The starting design was a 68-residue minibinder that lay with two helices against its target, a SpoVG family protein from Bacillota.

Target sequence: MATKQSENGQKKKAPAFSAKIDALCDTGSSTKAFASVCISGRFVVRDIAVMEGKNGLFARMPCRSYQDRHGNTHYSDTFFPLNANDRTAINEAVLSAYQQELEQSEAEGLDESEDASEGMAPQM

Starting binder sequence: SVREQRRMFDDIAAAWDQGESPIIAYARVSNTLYDAEQFASDASPDADEYRELIAEARELLERVRRAM

Here is the predicted structure of the unmutated complex.
């Protein structure tokens, strides 16, 4: 049946965007992490930042700064989505990866803290 | 910071004035606008500067869109 082939084809496609956290930053900073995004399994963009904004966290596209020959500082965008749907999808992939990274860090702490957490928490 | 975003926006606007393609300019302005909207806070001392930047970016975005 044509239906089975359609379902099978859909299951094999790479996600448009997948993200990975490369480094966690200081908790006092408005920059919380740096991420990489893999585009359709074929290209990787680095230096996407997880940032604290007014409505919570968002993914900021990379840029570079430089000074021109007159001493003026410029901020050059290096990668950006062409439409709002792709911007939203990148944002969601990056923030999902960030949340998973925090949960993994908590789970690792729980594994180690199962040995030590009784000494910390119960001393109330 | 708002200063960094203002500088980036001014460079993007200058590139448009110098003939950058409408597709590229539209994307660059759209992403700058998105970032400014994320950083803008009504409680921030920079709130008025962000509001101005956002208004200018929306105006430029419309001009670029009309050229597409």
């Amino acid at each position: 049946m044509a239906t089975k082939q359609s379902e099978n084809g859909q299951k094999k496609k790479a996600p448009a965007f997948s993200a990975k956290i490369d480094a966690l930053c200081d908790t006092g900073s408005s920059t919380k992490a740096f991420a990489s995004v893999c585009i359709s399994g074929r290209f990787v963009v680095r230096d996407i930042a997880v940032m604290e904004g007014k409505n919570g966290l968002f993914a900021r596209m990379p840029c570079r700064s430089y000074q021109d020959r007159h001493g003026n500082t410029h901020y050059s965008d290096t990668f950006f989505p062409l439409n709002a749907n792709d911007r939203t999808a990148i944002n969601e992939a990056v923030l999902s990866a960030y949340q998973q990274e925090l949960e993994q860090s908590e789970a690792e702490g729980l594994d180690e803290s199962e040995d030590a957490s009784e000494g910390m928490a119960p001393q109330m | 910071s708002v200063r960094e975003q203002r500088r980036m926006f001014d460079d993007i606007a200058a590139a448009w004035d110098q003939g950058e393609s409408p597709i590229i300019a539209y994307a660059r302005v759209s992403n700058t606008l998105y970032d400014a909207e994320q950083f803008a806070s009504d409680a921030s001392p920079d709130a008025d500067e962000y509001r101005e930047l956002i208004a200018e970016a929306r105006e430029l975005l419309e001009r670029v869109r009309r050229a597409m």

The binder's first helix rested on target Cys63, His74 and Tyr75. Its second ran from target Phe80 and Leu82 to Phe58 and Met51, forming salt bridges with Asp77 and Arg60 along the way. All structures and outcomes here were computed, and none was confirmed by experiment.

The first trial was E4Y/I24M, and the variant was predicted to bind far more weakly than the starting design. Binder Tyr4 reached target Cys63 as well as Tyr75, and Met24 stayed on target Phe80. Further along, however, binder Asn31 lost its hydrogen bond and packing with target Pro81, which may have outweighed the added contact.

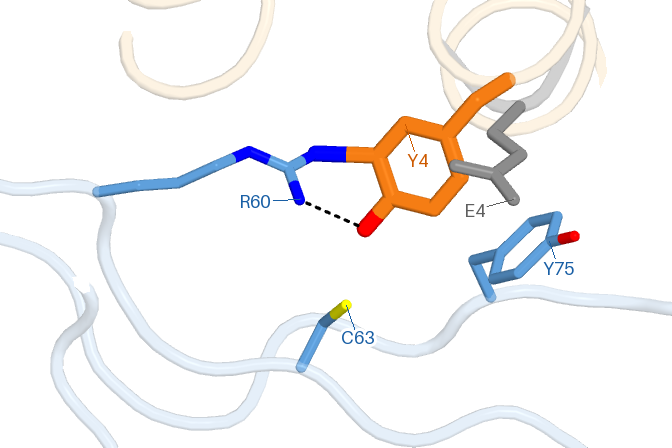
E4Y near target Arg60, Cys63 and Tyr75, with the old side chain gray, the new one orange and target residues blue. Dashes in these pictures mark polar contacts in a single prediction; some don't hold up in repeat predictions, and the text doesn't count them.

E4R/Q38L/F39D/A40G rendered the binder much less potent in predicted binding. No reliable pose emerged, so the new contacts were unknown. Binder Phe39 had rested on target Met51 and Phe58, a nonpolar patch that probably suited a charged aspartate poorly, though any of the mutations could have contributed.

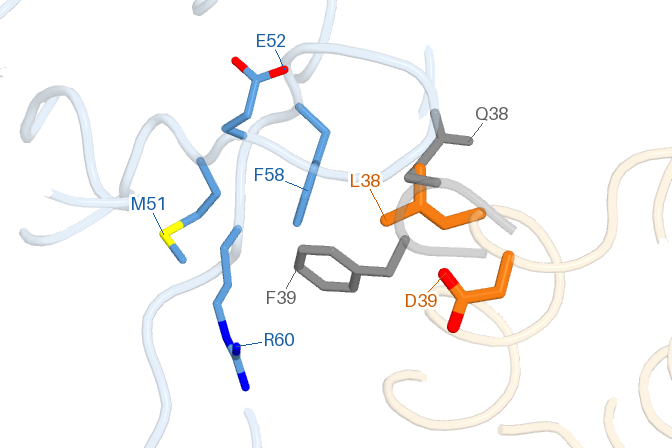
Q38L/F39D near target Met51, Glu52, Phe58 and Arg60.

With Q5D/F39M, the binder was expected to hold the target more firmly, and this became the best design so far. Binder Gln5 had lacked a steady partner, whereas the negative Asp5 formed a salt bridge with target Arg60. Binder Met39 kept a nonpolar contact with target Phe58 but gave up Met51. The new charge pair was a plausible source of the gain, although neither mutation was tested alone.

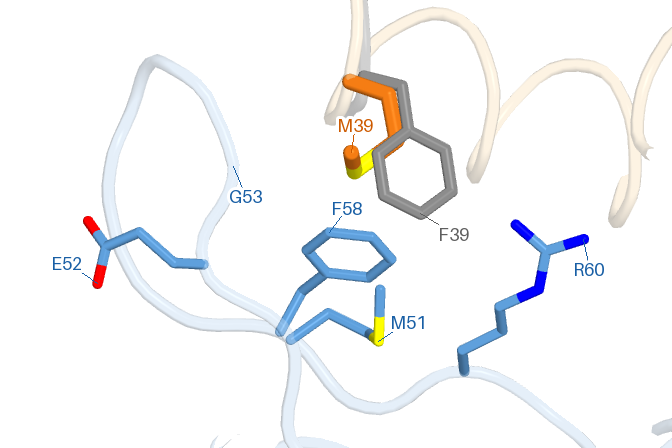
F39M near target Met51, Phe58 and Arg60.

Against the best design so far, the D11W/M39R variant bound far more weakly in the prediction, and it could not be placed with confidence. The mutations removed an aspartate that had hydrogen-bonded to target His74 and put a charge where methionine had met target Phe58. Either could have been costly.

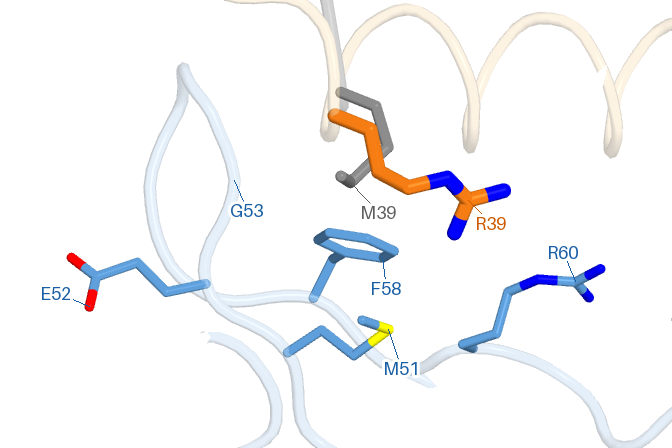
M39R near target Met51, Phe58 and Arg60.

E4A/R28M made the binder's modelled binding much less potent. Binder Ala4 still touched target Tyr75, and Met28 still touched target Phe80, but neutral methionine could not replace arginine's salt bridge to target Asp77. That loss probably mattered, as may the lost packing of binder Met8 on target Cys63 and binder Ile24 on target Phe80.

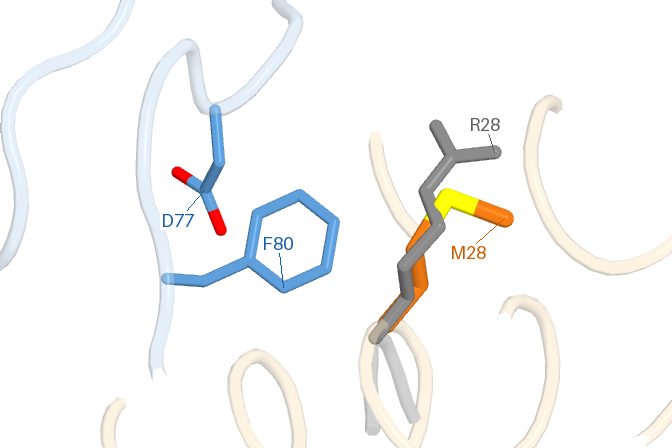
R28M beside target Asp77 and Phe80.

With Q18G/S41D, the binder was predicted to hold the target about as firmly as before, and the pair was not kept. Binder position 18 had no steady contact in either form. In the binder's loop, Asp41 leaned on target Lys54, which serine had only grazed, but formed no salt bridge.

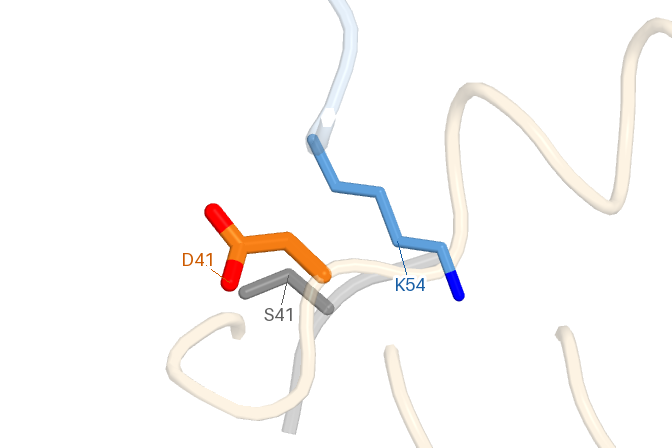
S41D beside target Lys54.

The N31V/M39V variant was computed to bind far more weakly than the best design so far, and its placement was uncertain. Binder Asn31 had hydrogen-bonded to target Arg87 and the backbone of Pro81, which a valine side chain cannot do. At binder position 39, valine may also have been too short to reach target Phe58.

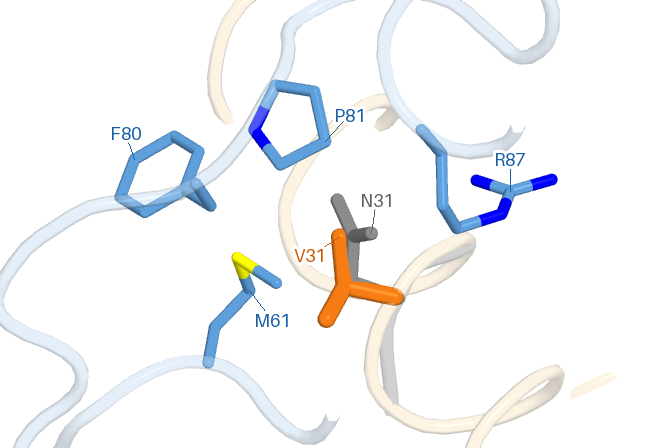
N31V, laid onto the earlier design's pose, near target Met61, Phe80, Pro81 and Arg87.

D11Y/I24R/A27M/S41D left the binder far less potent in predicted binding. Binder Tyr11 traded the hydrogen bond with target His74 for packing on Ser76, and binder Arg24 brought a charge to target Phe80. The larger Met27 left that ring for target Pro81, Leu82 and Asn83, while binder Asn31 stopped packing against Pro81. New first-helix contacts with target Ser76 and Asp77 apparently did not compensate.

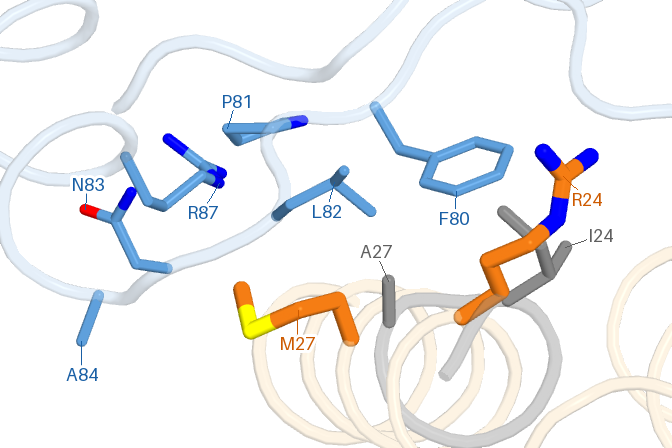
I24R/A27M near target Phe80, Pro81, Leu82 and Asn83.

With D5W/R28H/N31I/Y34N, the modelled binder held the target less firmly. Binder Trp5 and His28 stayed against target Arg60 and Asp77, but packing and a hydrogen bond replaced the salt bridges. Binder Ile31 packed without asparagine's hydrogen bonds, and the short Asn34 lost tyrosine's contacts with target Phe58 and Arg87. The contacts did not explain why so many losses cost less than the earlier setbacks.

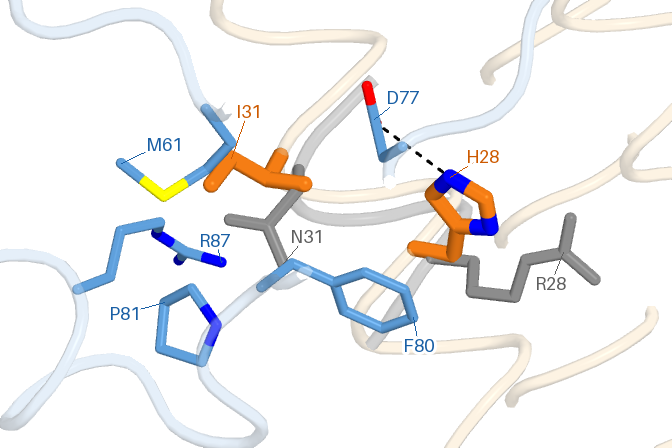
R28H/N31I near target Asp77, Phe80, Pro81 and Arg87.

The E4R/M8I/A27Y/R28H variant was expected to bind much more weakly than the best design so far. Binder Arg4 sat near the likewise positive target Arg60, Ile8 lost target Cys63, and His28 only brushed target Asp77 and Phe80. Binder Tyr27 gained a hydrogen bond to the backbone of target Leu82, but binder Asn31 let go of target Pro81. Repulsion, crowding and the missing salt bridge were all possible causes.

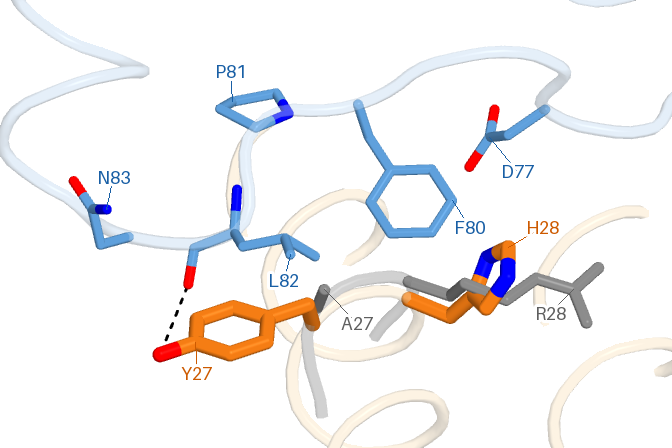
A27Y/R28H near target Asp77, Phe80, Pro81 and Leu82.

D11P/I24L rendered the binder neither clearly more nor less potent in the prediction, and was not carried forward. Binder Leu24 preserved the nonpolar contact with target Phe80, and Pro11 touched target His74 without the old hydrogen bond. New contacts, including a backbone hydrogen bond between binder Arg7 and target Tyr75, may have made up the difference.

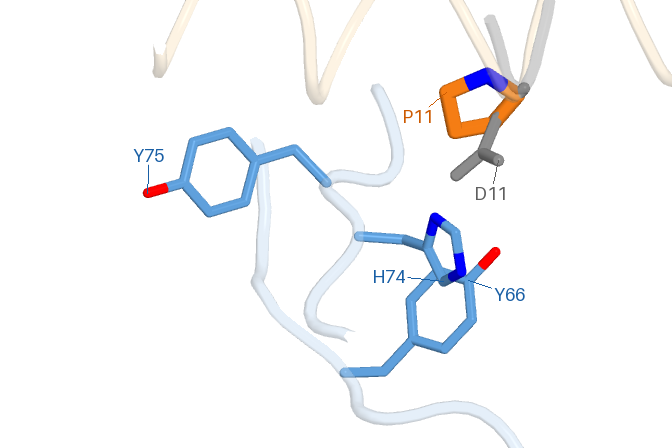
D11P near target Tyr66, His74 and Tyr75.

With D11T/N31E/Y34W/M39N, the binder's predicted hold was far less firm, and no dependable pose was found. Glutamate lacks the amide with which binder Asn31 could donate a hydrogen bond to target Pro81, and polar Asn39 was probably a poor partner for target Phe58. The individual effects could not be separated.

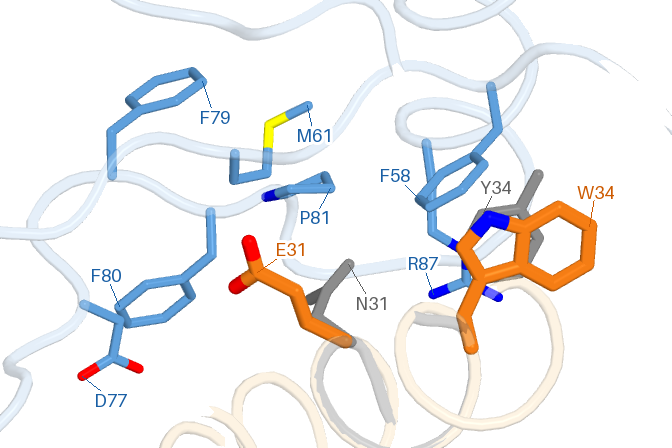
N31E/Y34W, laid onto the earlier design's pose, near target Phe58, Phe80, Pro81 and Arg87.

Compared with the best design so far, the I12D/Q38W variant was computed to bind far more weakly, with its position on the target unresolved. Binder Ile12 had skimmed target Asp77, so an aspartate there risked repulsion. Bulky tryptophan may have disturbed the backbone hydrogen bond that binder Gln38 had made with target Lys54.

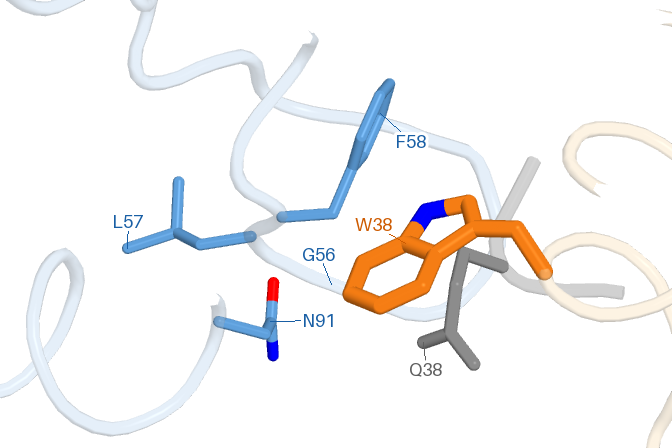
Q38W near target Gly56, Leu57, Phe58 and Asn91.

E4P/D5T/A27I/S30P made the binder much less potent in modelled binding. Binder Thr5 lost the salt bridge to target Arg60, binder positions 24, 27 and 28 all came off target Phe80, and Asn31 lost its hydrogen bond to target Pro81. Proline lacks the backbone hydrogen that a helix relies on, so Pro30 may have distorted the binder's second helix.

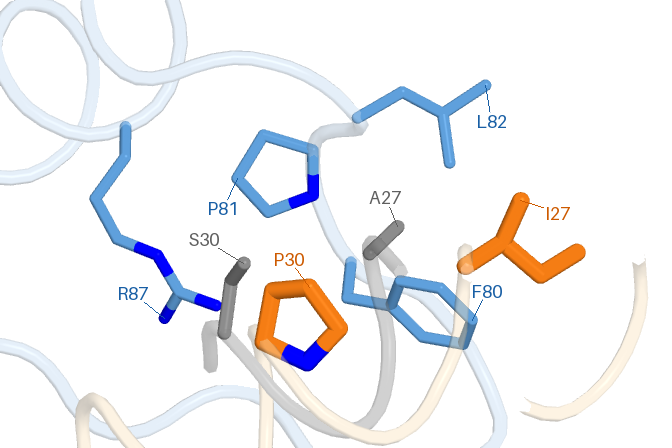
A27I/S30P near target Phe80, Pro81, Leu82 and Arg87.

With M8L/T32V/A40Y/S41D, the binder was predicted to hold the target more firmly, and it became the best design so far. Binder Leu8 kept methionine's contacts with target Cys63 and Tyr75 and added Ser76 and Asp77, while binder Asp41 formed a salt bridge with target Lys54. Binder Val32 and Tyr40 made little or no contact, and Arg7 and Asp11 lost their hydrogen bonds to the target. Broader packing and the new charge pair probably helped, although S41D had brought no gain alongside Q18G, so its value may have depended on the accompanying mutations.

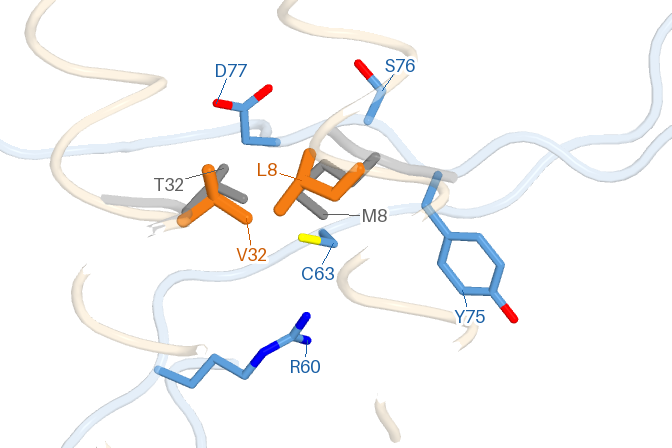
M8L/T32V with target Arg60, Cys63, Tyr75, Ser76 and Asp77.

The D11N/Q38N variant and this new best design were expected to bind about equally, so the mutations were not kept. Binder Asn11 removed a negative charge that had come close to target Asp77, with no evident net benefit. Binder Asn38, a shorter amide than glutamine, retained both the backbone hydrogen bond to target Lys54 and the contact with Phe58.

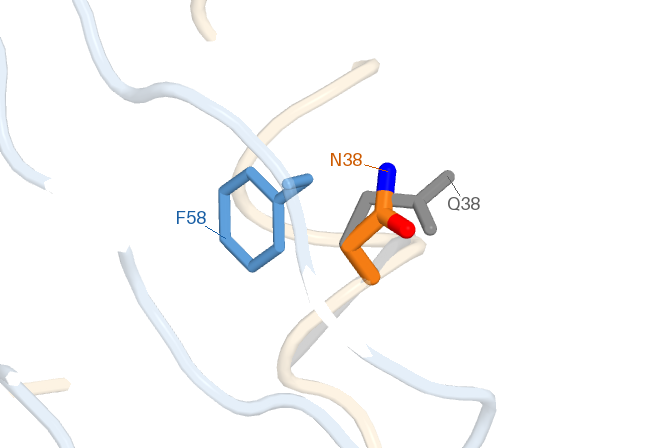
Q38N beside target Phe58.

A27L/D35Q rendered the binder far less potent in predicted binding. Binder Gln35 exchanged the salt bridge with target Arg60 for a hydrogen bond to the backbone of Met61. Binder Leu27 still met target Phe80 and Leu82, but binder Ile24 lost Phe80 and Asn31 lost its bond to target Arg87. The missing charge, the added bulk or both may have been responsible.

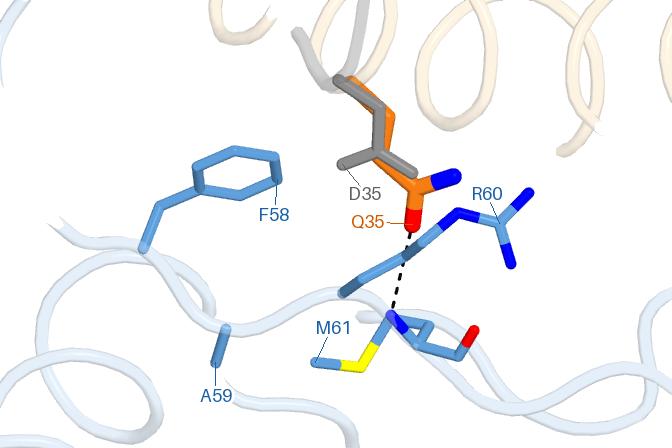
D35Q near target Phe58, Ala59, Arg60 and Met61.

The best design overall carried Q5D/M8L/T32V/F39M/A40Y/S41D. It was predicted to bind far better than the starting design, with a confidently modelled interface.

Final binder sequence: SVREDRRLFDDIAAAWDQGESPIIAYARVSNVLYDAEQMYDDASPDADEYRELIAEARELLERVRRAM

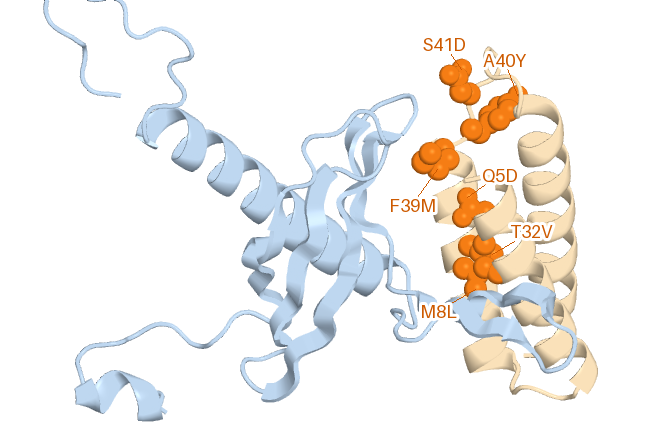
The final complex, with the target pale blue, the binder pale orange and side chains that differ from the start as orange spheres.

Taken together, the predictions favored nonpolar packing supported by complementary charges, although mutations always came in groups and single-residue roles remained inferences. On the binder, this meant acids at positions 5 and 35 for target Arg60, an acid at 41 for target Lys54, and arginine at 28 for target Asp77. Binder Leu8 covered target Cys63 and Tyr75, isoleucine or leucine at 24 and a small Ala27 fitted target Phe80, and binder Tyr34 and Met39 lay against target Phe58. Binder Asn31 supplied hydrogen bonds to target Pro81 and Arg87, while binder position 38 accepted either amide.

The predictions disfavored binders that gave up the salt bridges, enlarged Ala27, replaced Asn31 or put proline within the second helix, as well as those with a large nonpolar side chain at 38 or a charged, polar or short one at 39.